The target is ribosome-binding factor A from the Bacteroidota/Chlorobiota group, a bacterial protein that helps the small ribosomal subunit mature. The site spans helices rich in charged side chains and the loops beside them.

Target sequence: MSIRTERVASLIREELGTMLSREFSGSMEFGFTTVTETRVTPDLRTARVFVSIMGSAAKVEKTMAQIEKKKAYYRSELAERINLKFAPAIEFRLDKSLDNAMHIEELIKQIHKDDPKQPKDE

The starting binder is an antibody Fv: VH: QVQLVESGGGVVQPGRSLRLSCAASGFDIELNKMHWVRQAPGKGLEWVAVIWAFEGDKSYIESVKGRFTISRDNSKNTLYLQMNSLRVEDTAVYYCALLLQYSPRAIANWGQGTLVTVSS VL: DVVMTQSPLSLAVTLGQPASISCRSTQSLRDEFGRTYLNWFQQRPGQSPRRLIYKASNRDSGVPDRFSGSESGTDFTLKISRVEAEDVGLYYCMQGLQIPNTFGQGTKVEIK

In silico complex, binder last:
């Protein structure tokens, strides 16, 4: 990713992160949402935005549906905030990195259960 | 602190060229759309051109299309207006402007202006 | 092009009295999300313009609270609650929704 695309991606992450966290902060209906990663194509036409959403699977699904419903609004607001004539088309993706980390942690625990005990010098 | 300083104005004959400069400080010109606005002596304000952030789409009023070019040099943090085939009607004070409307980044600054006089 | 029409073009006001300037647009200045792209600028004699109001009703930083902006459809109003000597100058509305951006003709405010 070029220096220019990295700068645009960083700005998008910051601005969308603020928008999404403010929209869903304190909500009983939707999950608290943060932007964890943003990737922008070299032509600046498309941005893939990874989000982390707190809550049950049902709450996560509901929150993602709401984000998709408001996609045009987020794109328009983003264009105003980052001074582009047209903001990149936005593709929202659920970040599953936390789920992967917890799965890896469980696998490590299983490996340690199978490890032979080391003799203690006592 | 945002600061804009125009230069490059002067007296020229019709058909000649001038390049205006706008030195910016306190913000990164690559990240912000920038405008040129002019004011003929004793007249109102007229928007002339805009350059958008990054790759920098450009737009102009019809009367200057094909004659004027807005551009920037990000390494010098400087905005330019290249004015070719100048006409008497282009006589004006030229301002560069930063006009941001997003709160909390709602910032508006104009330079002091630079006078362009086109006369024979 | 969007035409912006100011009224009056000249206004003489007694110190301490209110002043009101109107601006009318030939087209809506609202986008589909309800954001209004109208600015008001002040230009004191011999100086560069200064923004007073953005998005029809928001005062810019450092602008005294005697200045306020309002909108009704395509009609926009700048009000000065109590005119002071430093308020002498030219006032312009500008639409920022469509390219080319366009200004009103300007309103000259004087103290009588």
């Amino acid at each position: 990713m070029s220096i220019r695309t990295e700068r645009v991606a960083s700005l998008i992450r910051e601005e969308l992160g603020t928008m999404l966290s403010r929209e869903f902060s304190g909500s009983m209906e939707f999950g608290f949402t943060t932007v964890t990663e943003t990737r922008v194509t070299p032509d600046l036409r498309t941005a893939r935005v990874f989000v982390s959403i707190m809550g049950s699977a049902a709450k996560v699904e509901k929150t993602m549906a709401q984000i998709e419903k408001k996609k045009a609004y987020y794109r328009s607001e983003l264009a105003e905030r980052i001074n582009l004539k047209f903001a990149p088309a936005i593709e929202f993706r659920l970040d599953k990195s936390l789920d992967n980390a917890m799965h890896i942690e469980e696998l490590i625990k299983q490996i340690h259960k199978d490890d032979p005990k080391q003799p203690k010098d006592e | 602190q945002v600061q804009l300083v125009e230069s490059g104005g002067g007296v020229v004959q019709p058909g000649r060229s001038l390049r205006l400069s706008c030195a910016a400080s306190g913000f990164d010109i690559e990240l912000n759309k920038m405008h040129w606005v002019r004011q003929a002596p004793g007249k109102g304000l007229e928007w002339v051109a805009v350059i958008w952030a990054f790759e920098g789409d450009k737009s102009y009023i019809e009367s200057v299309k094909g004659r004027f070019t807005i551009s920037r040099d990000n390494s010098k943090n400087t905005l330019y207006l290249q004015m070719n085939s100048l006409r008497v009607e282009d006589t004006a004070v030229y301002y560069c402007a930063l006009l941001l409307q997003y709160s909390p980044r709602a910032i508006a600054n104009w330079g002091q202006g630079t006078l362009v006089t086109v006369s024979s | 092009d969007v035409v912006m029409t100011q009224s009056p073009l000249s206004l003489a006001v007694t110190l301490g009295q209110p002043a009101s300037i109107s601006c009318r647009s030939t087209q809506s200045l609202r986008d589909e999300f309800g954001r209004t792209y109208l600015n008001w600028f002040q230009q004191r004699p011999g100086q560069s313009p200064r923004r007073l109001i953005y998005k029809a009703s928001n005062r810019d930083s450092g602008v005294p609270d005697r200045f306020s902006g309002s909108e009704s459809g395509t009609d926009f109003t700048l009000k000065i609650s109590r005119v002071e000597a430093e308020d002498v100058g030219l006032y312009y509305c500008m639409q920022g929704l469509q390219i080319p951006n366009t200004f009103g003709q300007g309103t000259k405010v004087e103290i009588k």

Numbering runs sequentially along each chain rather than by an antibody scheme. Binder residues are labelled heavy or light, and all others belong to the target. Every structure and outcome here is computed at the interface, not measured. Each step is compared with the baseline, the best design so far.

The first step changes heavy glutamate 30 to proline, heavy tyrosine 102 to phenylalanine and light tyrosine 37 to histidine. Predicted affinity decreases sharply, and no reliable pose emerges. Proline cannot keep the salt bridges of heavy Glu30 to Arg4 and Arg7, and phenylalanine lacks the hydroxyl of heavy Tyr102, which hydrogen-bonds to Arg81. Either loss could contribute.

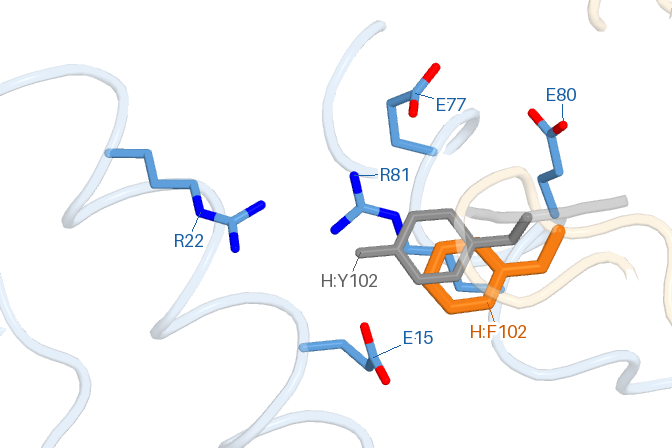
Heavy tyrosine 102 to phenylalanine near Glu80 and Arg81, with the old side chain gray, the new one orange and target residues blue. Only one of the repeated predictions is pictured each time, with dashes for its possible hydrogen bonds; some don't hold up in repeat predictions, and the text doesn't count them.

Next, heavy leucine 31 to tyrosine, heavy asparagine 32 to leucine and heavy phenylalanine 54 to serine are predicted to weaken binding greatly, leaving the placement uncertain. Heavy Leu31 lies against Arg7, and heavy Phe54 covers Val8, Leu11 and Leu84. Serine is probably too small and polar for that hydrophobic patch, though its effect is not isolated.

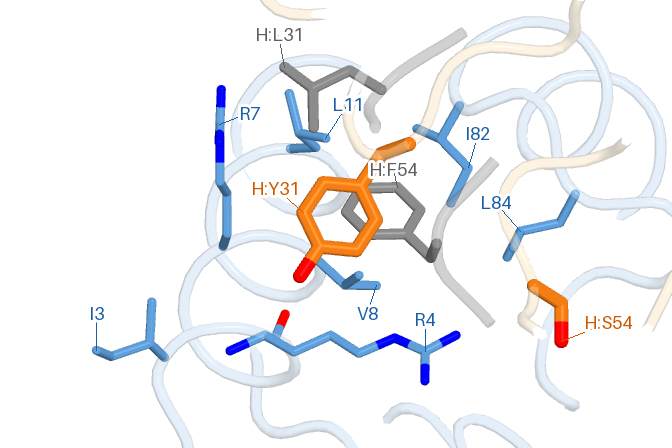
Heavy leucine 31 to tyrosine and phenylalanine 54 to serine near Arg7, Val8, Leu11 and Leu84.

Heavy aspartate 57 to tryptophan, light arginine 35 to tyrosine and light tyrosine 37 to leucine come out far behind in the prediction, with no dependable pose. Light Arg35 hydrogen-bonds to Ser76 and pairs with Glu77 and Glu80, so one plausible cost is removing a positive charge from this acidic surface.

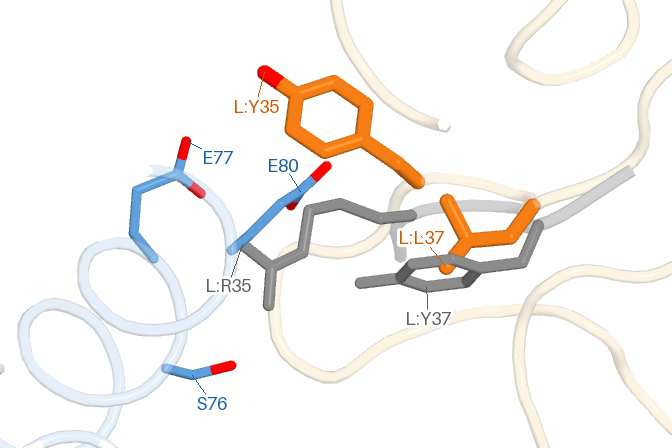
Light arginine 35 to tyrosine and tyrosine 37 to leucine, overlaid on the earlier pose near Ser76, Glu77 and Glu80.

Changing only heavy tyrosine 102 to valine leaves predicted affinity about level. Valine gives up the hydrogen bond to Arg81 but rests against Glu80 and Arg81. Elsewhere, light Tyr37 gains a hydrogen bond to Glu80 and heavy Glu30 loses its bridge to Arg4. The tyrosine appears dispensable, but the baseline stays.

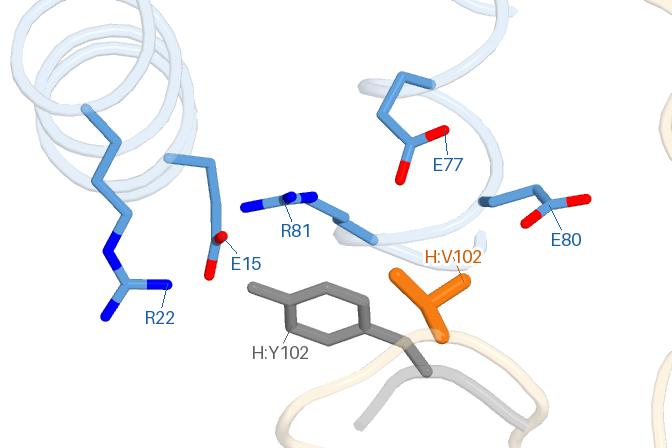
Heavy tyrosine 102 to valine beside Glu80 and Arg81.

Heavy leucine 100 to threonine with heavy tyrosine 102 to glutamate is also computed to be neutral. Threonine loses a marginal touch on Asn83, and glutamate sits near the like-charged Glu77. The shifts at light Tyr37 and heavy Glu30 recur, and heavy Ser103 now meets Arg81, perhaps offsetting the repulsion. Neither edit is kept.

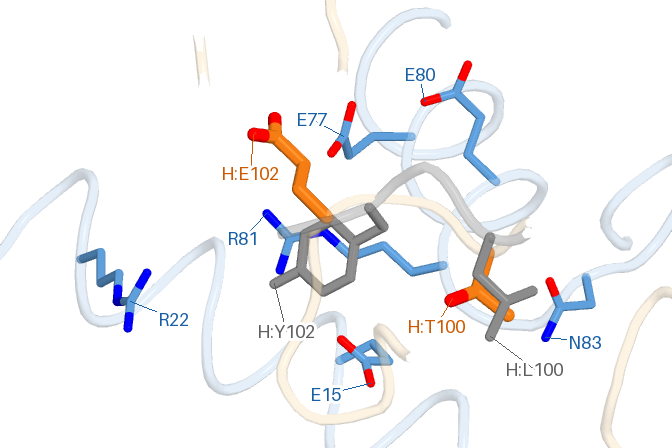
Heavy tyrosine 102 to glutamate and leucine 100 to threonine near Glu77, Arg81 and Asn83.

With heavy aspartate 57 to isoleucine, heavy isoleucine 107 to valine and light arginine 35 to lysine, predicted affinity increases. Heavy Ile57 extends the contact with Lys85 to Phe86, a natural partner for a nonpolar side chain. Light Lys35 loses the Ser76 hydrogen bond but still pairs with Glu77 and Glu80. Heavy 107 has no steady contact either way, and heavy Glu55 loses its bridge to Arg4. Credit cannot be divided, and all three edits enter the baseline.

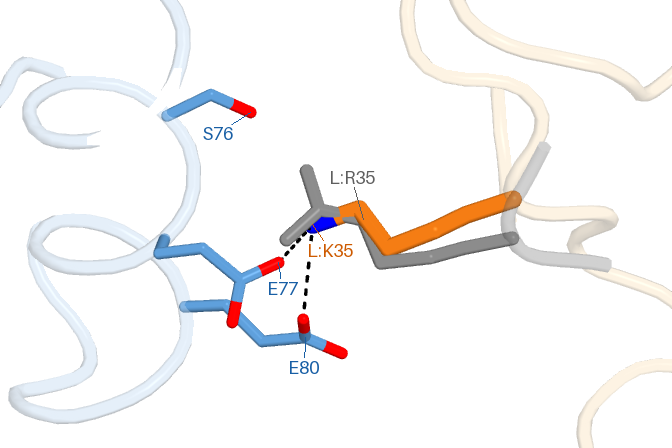
Light arginine 35 to lysine facing Ser76, Glu77 and Glu80.

Heavy leucine 31 to arginine makes little predicted difference and is set aside. The side chain trades Arg7 for Leu11, while the backbone hydrogen bond to Asn83 persists, which may explain the tolerance.

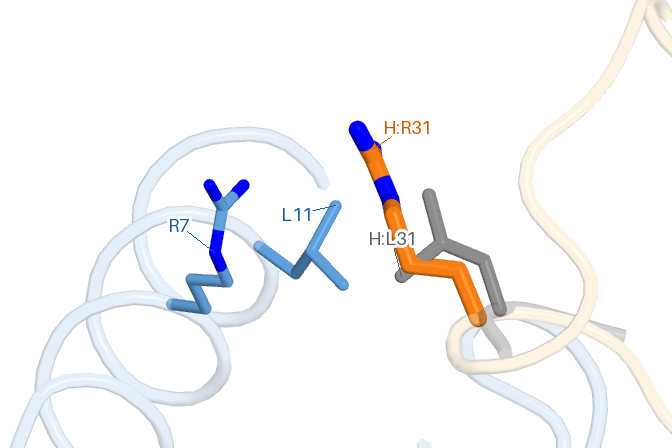
Heavy leucine 31 to arginine near Arg7 and Leu11.

For light tyrosine 37 to phenylalanine with light lysine 55 to glutamine, the predicted effect is negative. Phenylalanine settles against Glu80, but glutamine only grazes it, where lysine formed a salt bridge. The lost charge, the lost hydroxyl or both may be responsible.

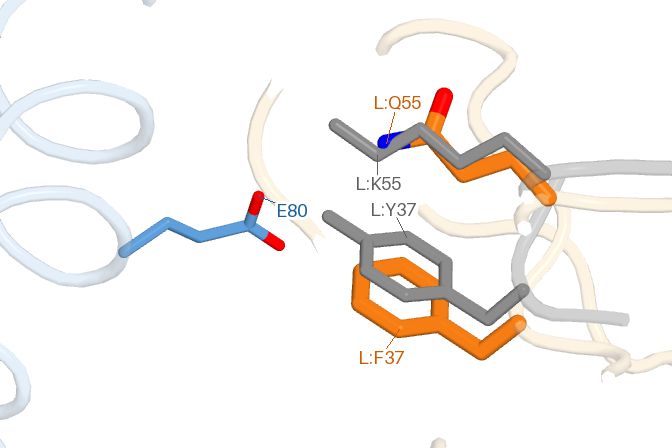
Light tyrosine 37 to phenylalanine and lysine 55 to glutamine around Glu80.

Heavy glutamate 30 to histidine and heavy arginine 105 to isoleucine are together computed to be unfavorable. Histidine merely brushes Arg7, and isoleucine no longer engages Glu15. Each replaces a salt bridge, suggesting that complementary charge matters along this helix.

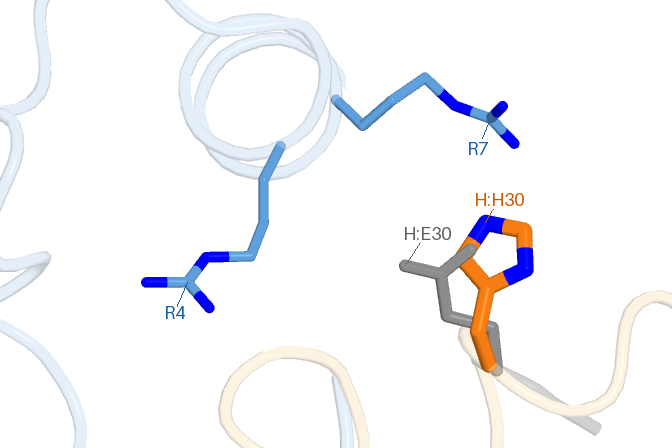
Heavy glutamate 30 to histidine near Arg4 and Arg7.

The next step takes heavy leucine 31 to asparagine, heavy serine 59 to asparagine and light tyrosine 37 to alanine. Predicted affinity decreases steeply, and the pose becomes unreliable. Of the original residues, only heavy Leu31 has substantial contacts, and it has already tolerated arginine. Asparagine may be too short there, but the contacts do not settle the cause.

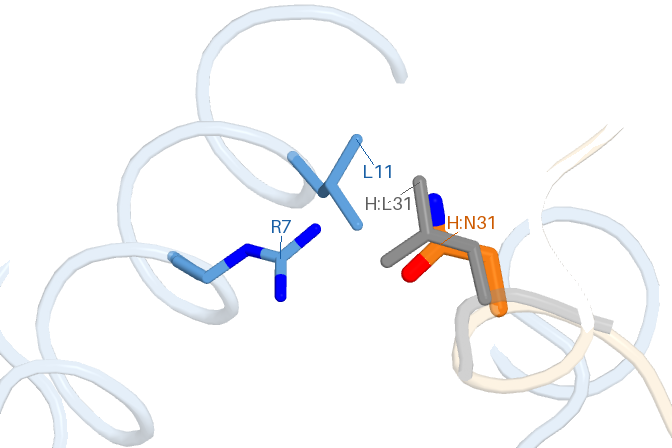
Heavy leucine 31 to asparagine, overlaid on the earlier pose near Arg7 and Leu11.

Heavy tryptophan 52 to aspartate, alone, has a strongly negative predicted effect and yields no trustworthy complex. The indole lies across Leu84 and Lys85. A small carboxylate evidently cannot replace that broad surface, even with a lysine nearby.

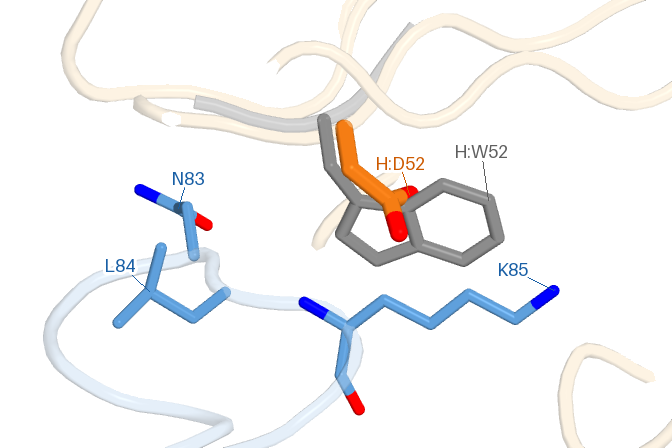
Heavy tryptophan 52 to aspartate, overlaid on the earlier pose beside Asn83, Leu84 and Lys85.

Heavy glutamate 55 to aspartate comes out ahead in the prediction and joins the baseline. Glutamate rests on Leu44 and by now pairs with Arg45, whereas aspartate only skims Arg4, Leu44 and Leu84. These contacts do not explain the gain, although a shorter side chain might let the loop seat better.

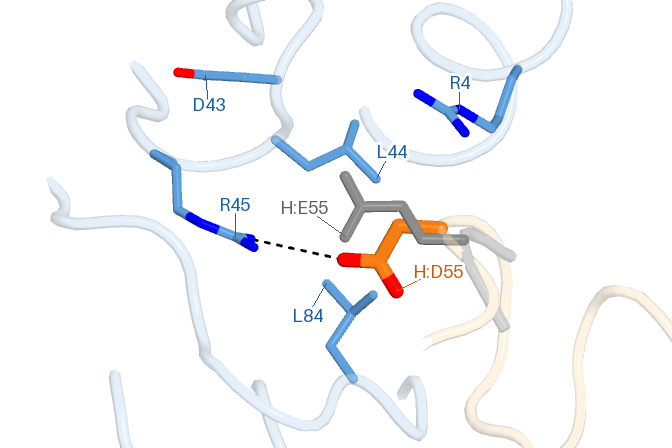
Heavy glutamate 55 to aspartate among Arg4, Leu44, Arg45 and Leu84.

Returning heavy aspartate 55 to glutamate while changing light lysine 55 to asparagine is predicted to weaken binding considerably. Glutamate regains Leu44 without the Arg45 bridge, and asparagine loses Glu80. The reversal probably accounts for part of the decline, given the previous step.

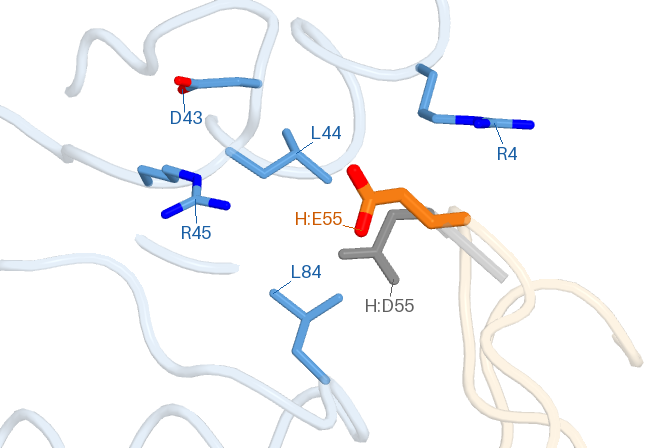
Heavy aspartate 55 to glutamate near Arg4, Leu44 and Arg45.

Light lysine 55 to proline with light asparagine 101 to phenylalanine is predicted to strengthen binding, and both are carried forward. The bridge to Glu80 disappears and neither new residue steadily touches the target, so any benefit is presumably indirect, perhaps through loop shape. That bridge is therefore not essential, and its loss alone may not explain the earlier results with glutamine and asparagine.

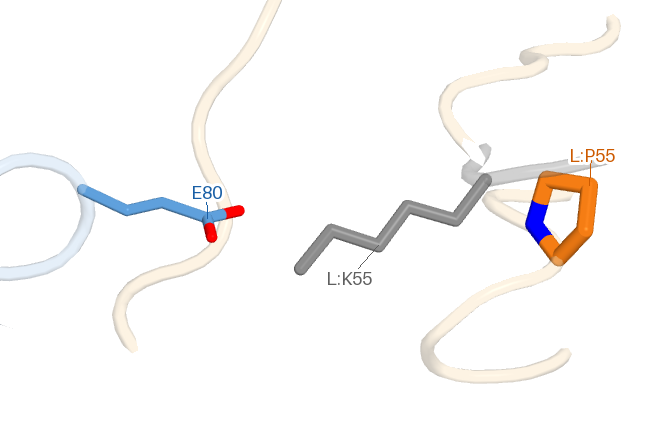
Light lysine 55 to proline near Glu80.

Heavy alanine 53 to asparagine is computed to be highly unfavorable, with no well-defined pose. Alanine sits against Asn83 and shares a backbone-to-backbone hydrogen bond with it. A larger side chain likely crowds this close approach.

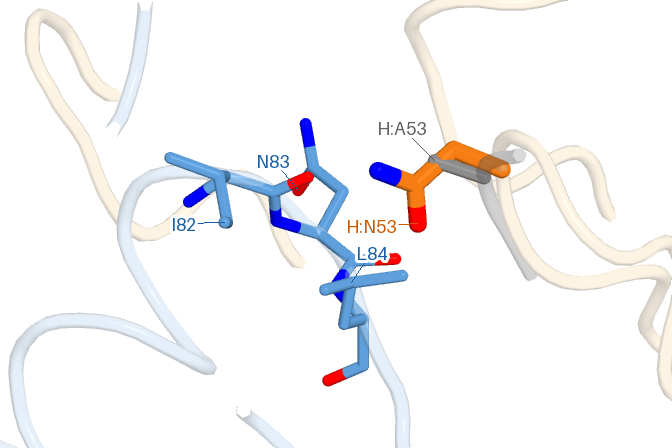
Heavy alanine 53 to asparagine, overlaid on the earlier pose beside Ile82, Asn83 and Leu84.

Heavy aspartate 28 to arginine, heavy tyrosine 102 to valine and heavy arginine 105 to proline fall far behind in the prediction. The salt bridges from heavy 28 to Arg7 and from heavy 105 to Glu15 vanish, while valine rests on Glu80, which tyrosine now only grazes. Valine was neutral on an earlier baseline, so the charge changes are the likelier cause.

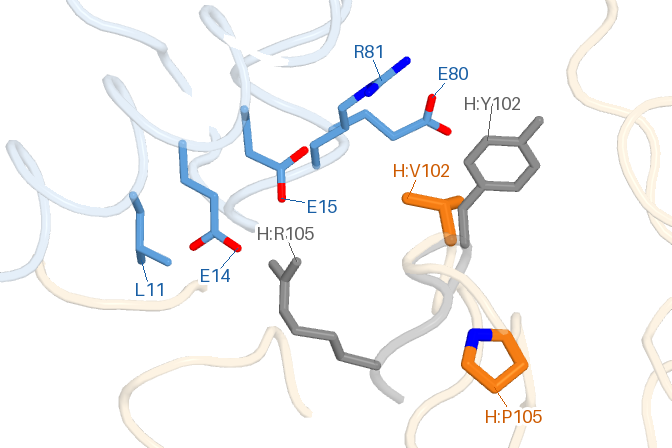
Heavy tyrosine 102 to valine and arginine 105 to proline near Glu15, Glu80 and Arg81.

The best design carries heavy Asp55, Ile57 and Val107 with light Lys35, Pro55 and Phe101. It comes out far ahead of the start in the prediction, with a confidently modelled interface.

Final sequence: VH: QVQLVESGGGVVQPGRSLRLSCAASGFDIELNKMHWVRQAPGKGLEWVAVIWAFDGIKSYIESVKGRFTISRDNSKNTLYLQMNSLRVEDTAVYYCALLLQYSPRAVANWGQGTLVTVSS VL: DVVMTQSPLSLAVTLGQPASISCRSTQSLRDEFGKTYLNWFQQRPGQSPRRLIYPASNRDSGVPDRFSGSESGTDFTLKISRVEAEDVGLYYCMQGLQIPFTFGQGTKVEIK

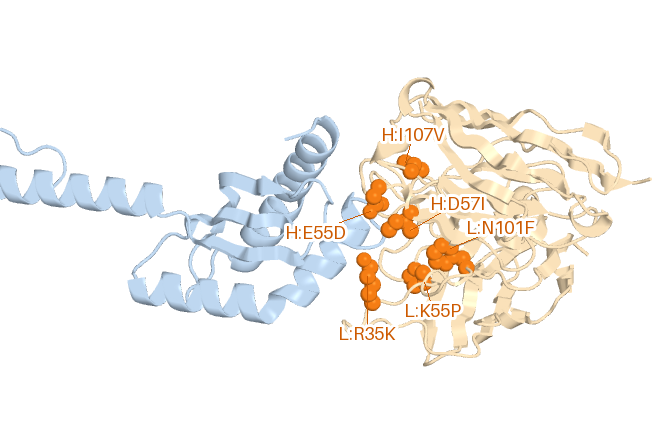
The final complex, with the target pale blue, the binder pale orange and side chains that differ from the start as orange spheres.

For this target, the predictions favor a close-packed center on the loop from Asn83 to Phe86: a broad aromatic at heavy 52, a small residue at heavy 53, and backbone hydrogen bonds from heavy 31 and 53 to Asn83. The best design adds nonpolar contacts from heavy Phe54 to Val8, Leu11 and Leu84, from heavy Ile57 to Phe86, and from light Phe33 to Ala72, Tyr73 and Ser76, though none is tested alone.

Around this center, the predictions favor matched charges: acids at heavy 28 and 30 for Arg7, arginine at heavy 105 for Glu15, and a positive residue at light 35 for Glu77 and Glu80. Aspartate is preferred to glutamate at heavy 55, while heavy 102 is permissive and light 55 need not be charged. They argue against a small acid at heavy 52, added bulk at heavy 53 and, less certainly, stripping away those charge pairs or replacing light Tyr37, which changes only in combinations that fall behind.